Substitutions in a nanobody modelled against a YhbY family RNA-binding protein

The target is a YhbY family RNA-binding protein from a Pseudomonadota bacterium: MIFDAATKKRLRADAHQIKPVVMIGQQGHTAAVAAAIDEALVDHELIKVRLRGIERDRRKNVMADICRDLDAEFVALIGTVATLYRARPKKDD

The starting nanobody, numbered sequentially along its chain, is: DVQLQESGGGLVQAGGSLRLSCAASGSTSGILSMGWWRQAPGKEREFVARIGISEETNLADSVKGRFTISIDSAENTLALQMNRLKPEDTAVYYCFAKRGRRYWGQGTQVTVSS

All structures and binding outcomes described here come from computation, and none has been measured.

The first design carries G52->I in CDR2 and is strongly disfavored by the calculation. Glycine only grazes target F3, whereas isoleucine lies against target F74 and V75. Although some new contacts form nearby, binder R50 loses its salt bridge to target E73, and binder S54 loses hydrogen bonds to target K60 and F74. The β-branched side chain may displace its neighbors. The starting sequence remains the parent.

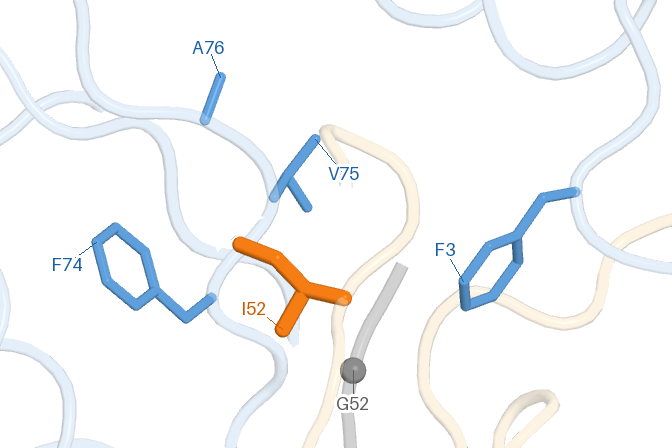
G52->I is shown with target F3, F74, V75 and A76, with the old side chain in gray, the new one in orange and the target in blue. The close-ups each come from a single predicted structure, whose polar contacts are dashed; the description keeps to bonds found in a majority of the models.

T28->G in CDR1 leaves computed binding about unchanged. The threonine's hydrogen bond to the backbone of target M1 gives way to faint contact with M1 and I2, suggesting that this bond contributes little. The substitution is not kept.

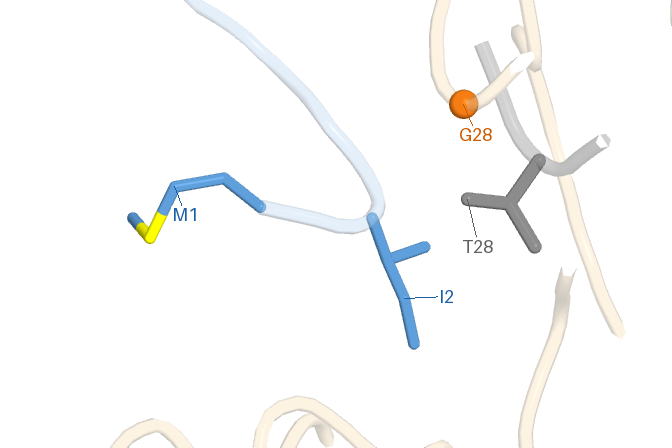
T28->G is shown beside target M1 and I2.

With S54->D in CDR2, computed binding goes down. Serine hydrogen-bonds to target K60 and to the backbone of F74 and V75, while aspartate only rests against target A76. The salt bridge from binder R50 to target E73 also disappears. A carboxylate is probably a poor match for this largely nonpolar strand.

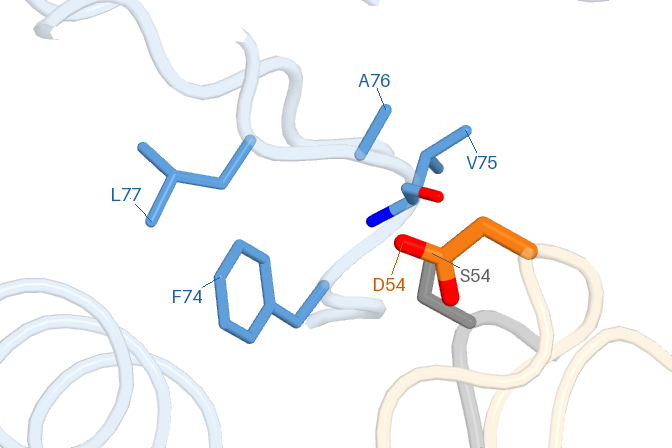
S54->D is shown with target F74, V75, A76 and L77.

S54->I, at the same position, is predicted to improve binding. Isoleucine gives up the hydrogen bonds to the strand but keeps its backbone bond to target K60, and its side chain lies across target K60, F74, V75 and A76. Binder I53 also reaches target V75. Nonpolar coverage appears to be worth more here than the serine hydroxyl. This design becomes the parent.

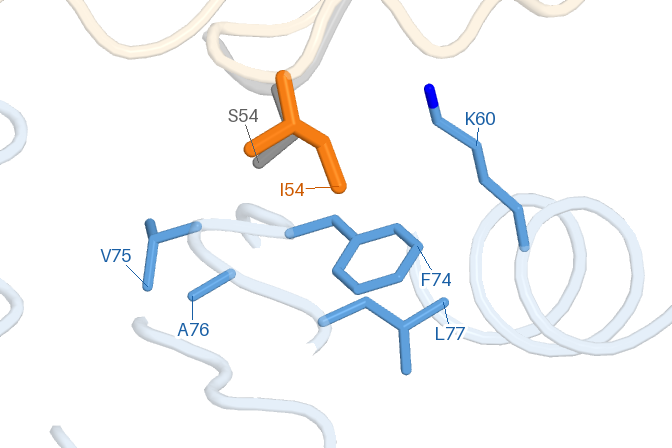
S54->I is shown with target K60, F74, V75 and A76.

Combining G30->D and L32->S in CDR1 gives a design that underperforms badly in silico. The aspartate hydrogen-bonds to target T7, as the glycine backbone did, and adds a salt bridge to target R10. The serine hydrogen-bonds to target E73 but lacks the leucine's contact with target Y85. The new polar bonds may not repay the lost packing, although the effects of the two substitutions cannot be separated.

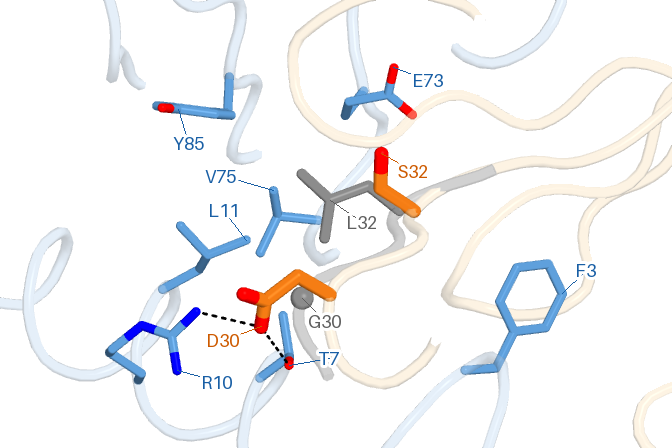
G30->D and L32->S are shown with target T7, R10, E73 and Y85.

The design with R50->P in CDR2 is expected to be a weaker binder. Arginine forms a salt bridge with target E73, and proline makes no lasting contact with the target. Loss of the charge pair is a likely cause, and proline may also strain the local backbone.

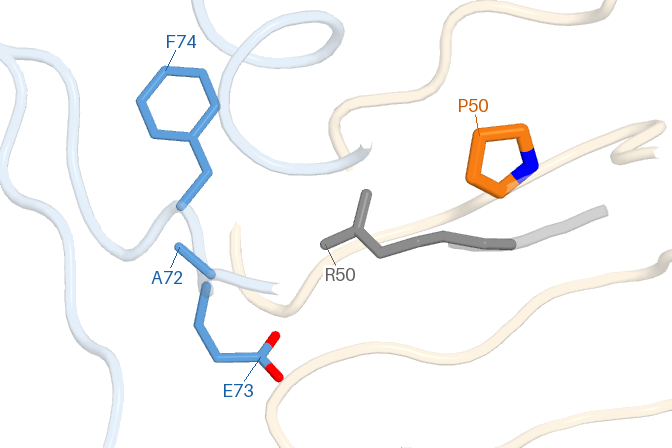
R50->P is shown near target A72, E73 and F74.

Computed binding falls sharply with G52->V. Valine, like glycine, makes only glancing contact, with target F74 now added to F3. Meanwhile binder R50 loses its salt bridge to target E73, binder I53 leaves target V75, and binder I54 loses its hydrogen bond to target K60. The resemblance to the isoleucine result suggests that β-branching at position 52 unsettles the loop.

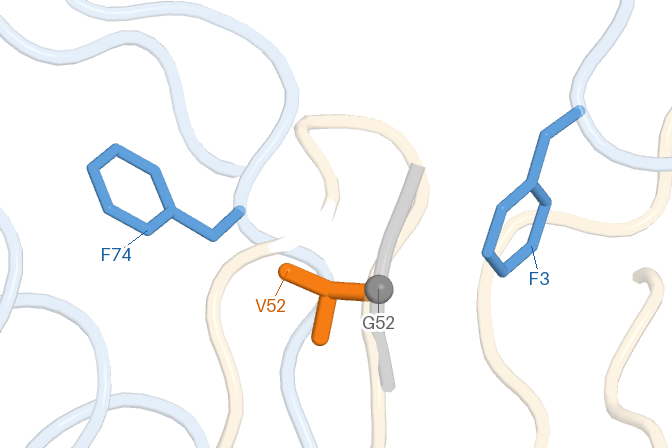
G52->V is shown with target F3 and F74.

L32->V together with I53->Y is heavily disfavored by the calculation. In the parent, binder L32 contacts target E73 and Y85, and binder I53 sits among target F3, T7, K8 and V75. The variant cannot be placed reliably on the target, so its contacts offer no explanation, and neither substitution can be singled out.

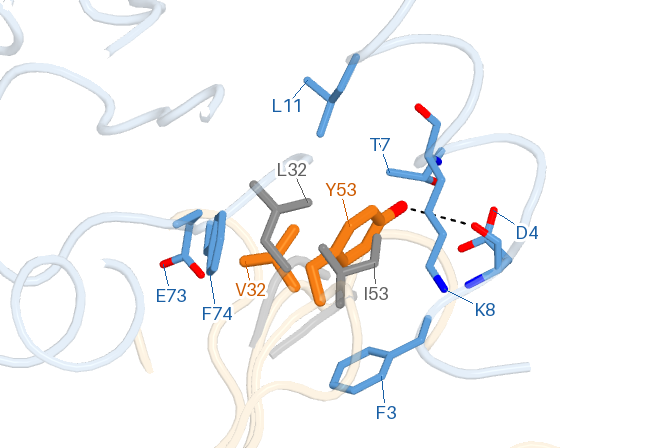
L32->V and I53->Y are shown with target F3, T7, K8 and E73.

L32->N alone is predicted to impair binding severely. Asparagine still touches target E73 but no longer reaches Y85, and binder I53 loses contact with target V75. Because asparagine is close to leucine in size, the result points to a need for nonpolar character at this position.

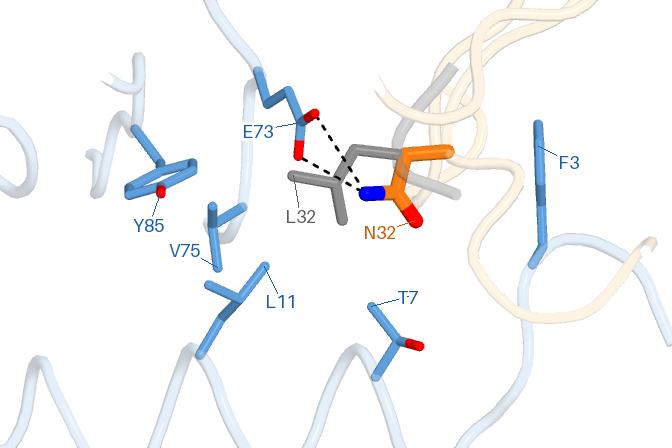
L32->N is shown with target E73, V75 and Y85.

G100->R in CDR3 outperforms the parent in silico. Glycine only brushes target A87. Arginine lies against that residue, forms a salt bridge with target E45 and hydrogen-bonds to target Y85. The long cationic side chain seems to recruit an unused acidic site without disturbing other contacts. The substitution is carried forward alongside I54.

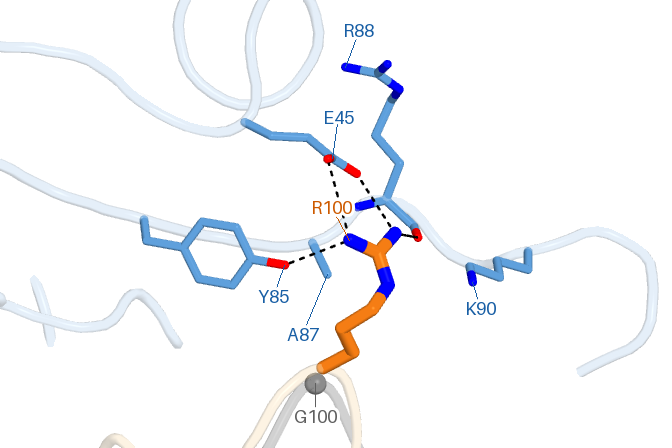
G100->R is shown with target E45, Y85 and A87.

The reversion I54->S lowers computed binding. Serine hydrogen-bonds to the backbone of target F74, V75 and A76, but of the isoleucine's packing contacts it retains only F74. Binder L32 and I53 both lose contact with target V75. This again suggests that covering the strand matters more than hydrogen bonding to it from this position.

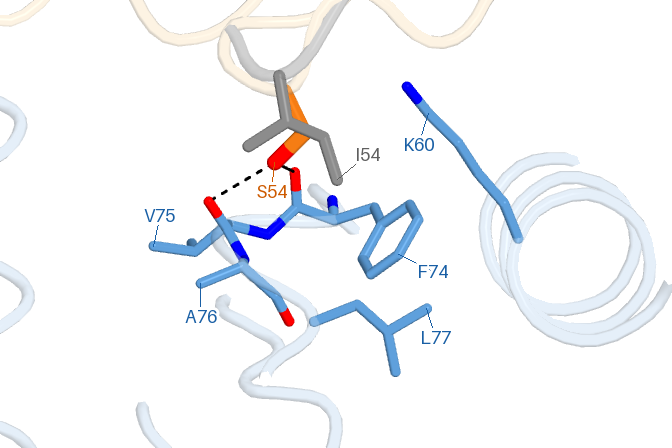
I54->S is shown with target K60, F74, V75 and A76.

The design carrying L32->I underperforms in silico. Isoleucine preserves the contacts with target E73 and Y85 but misses target V75, which leucine reaches in this parent. Since the two residues are isomers, shape appears to matter as well as hydrophobicity.

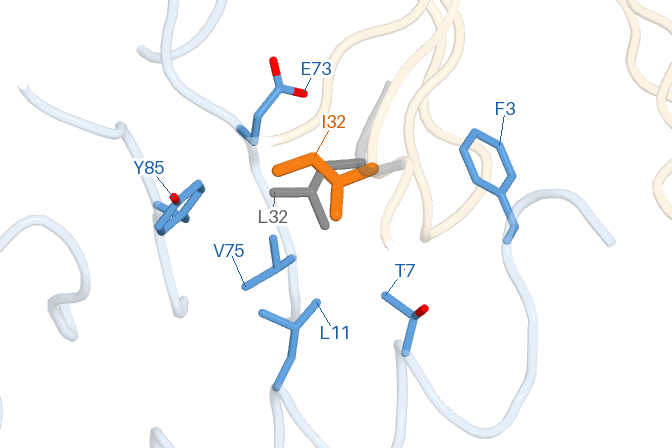
L32->I is shown beside target E73, V75 and Y85.

The calculation is essentially indifferent to I54->L. Leucine keeps the backbone hydrogen bond to target K60 and covers target F74, V75 and A76, losing only the packing against K60. Either aliphatic side chain appears adequate, and the parent retains isoleucine.

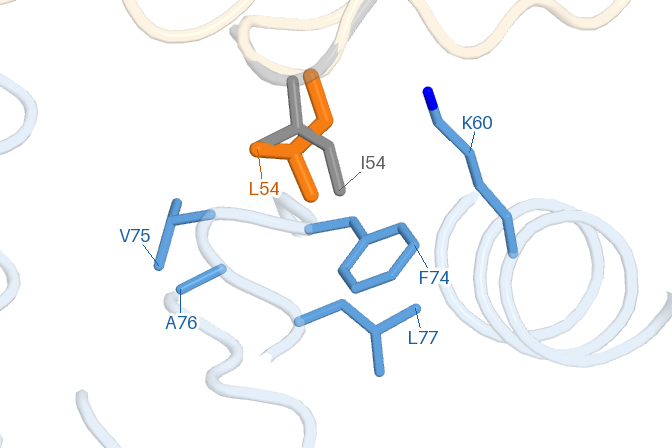
I54->L is shown with target K60, F74, V75 and A76.

G52->H with E56->V, both in CDR2, is favored by the calculation. Where glycine made almost no contact, histidine lies against target E73 and F74 and hydrogen-bonds to the F74 backbone. Valine keeps the glutamate's contacts with target K60 and F74 but not A64. Binder R50 gains hydrogen bonds to the backbone of target C67 and A72, and binder N58 bonds to target R68, while binder I54 loses contact with target K60. Histidine is flat and unbranched at the β-carbon, so it may fit where isoleucine and valine do not, but neither substitution is tested alone. Both enter the parent.

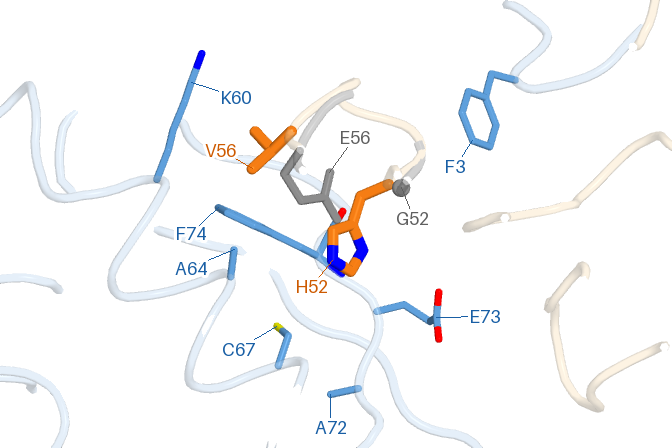
G52->H and E56->V are shown with target K60, A64, E73 and F74.

I51->V in CDR2 makes no appreciable difference to predicted binding. Both side chains rest against target F3, so the extra methyl group appears dispensable. The parent is unchanged.

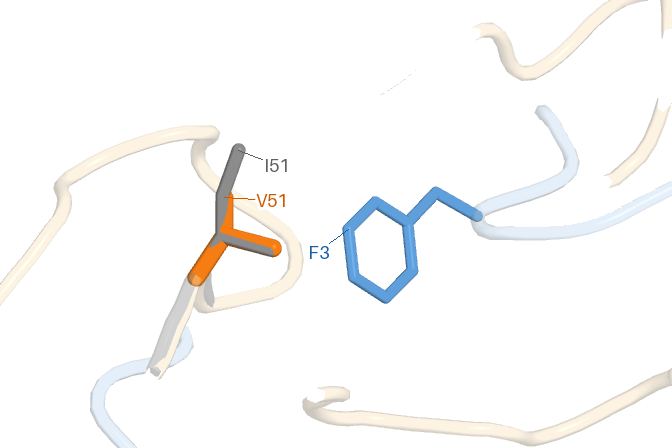
I51->V is shown next to target F3.

Pairing M34->Y in CDR1 with R99->W in CDR3 is predicted to impair binding. Tyrosine keeps the methionine's contact with target I2, hydrogen-bonds to its backbone and reaches target F3. However, binder I51 loses contact with F3, and binder T28 and S73 lose hydrogen bonds to the target's N-terminal backbone, even as binder N76 gains such a bond. Tryptophan finds no stable contact where arginine grazed target Y85. The tyrosine may crowd its neighbors, but either substitution could be responsible, and neither is kept.

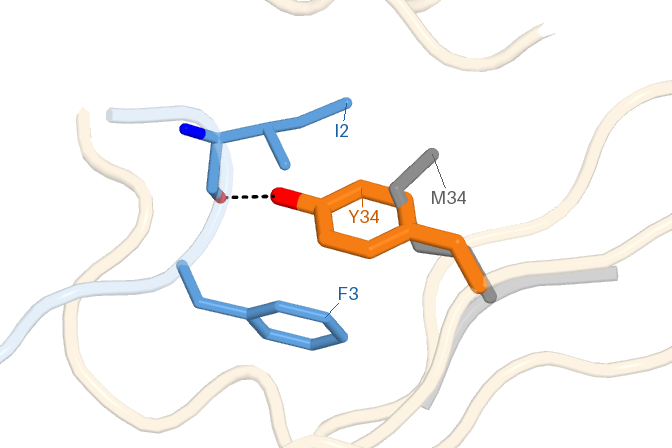
M34->Y is shown with target I2 and F3.

The best design overall carries G52->H, S54->I, E56->V and G100->R, and is expected to be a much stronger binder than the starting nanobody. Its interface is modelled with confidence, and its sequence is: DVQLQESGGGLVQAGGSLRLSCAASGSTSGILSMGWWRQAPGKEREFVARIHIIEVTNLADSVKGRFTISIDSAENTLALQMNRLKPEDTAVYYCFAKRRRRYWGQGTQVTVSS

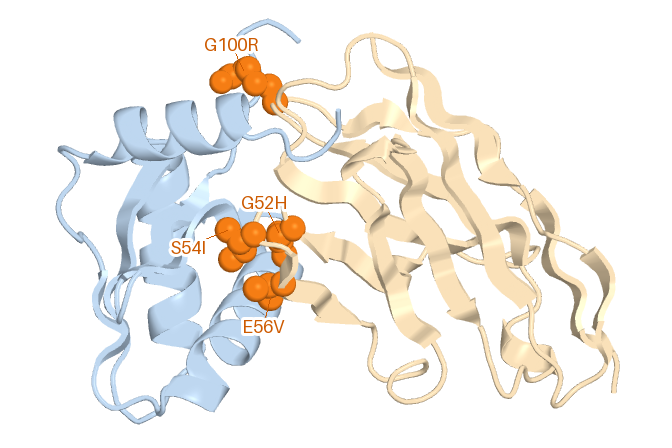
The final complex is shown with the target in pale blue, the binder in pale orange and the side chains that differ from the start as orange spheres.

The predictions favor a binder that covers the target strand from E73 to A76 with well-fitted, mostly nonpolar side chains and meets nearby acidic residues with positive charge. Binder position 54 does best with isoleucine or leucine, and position 32 with leucine, which spans target E73, V75 and Y85. Binder H52 and V56 are favored as a pair around target F74. Arginine is preferred at binder position 50, facing target E73, and at position 100, facing target E45. The modelled interface also retains binder K98 and R102 against target D71, and nonpolar binder residues M34, I51, I53 and I71 around target I2 and F3, although most of these are not tested individually. The predictions argue against β-branched residues at binder position 52, serine or aspartate at 54, proline at 50, and polar or β-branched replacements for L32. At positions 32 and 54, they disfavor designs that gain hydrogen bonds at the expense of nonpolar packing.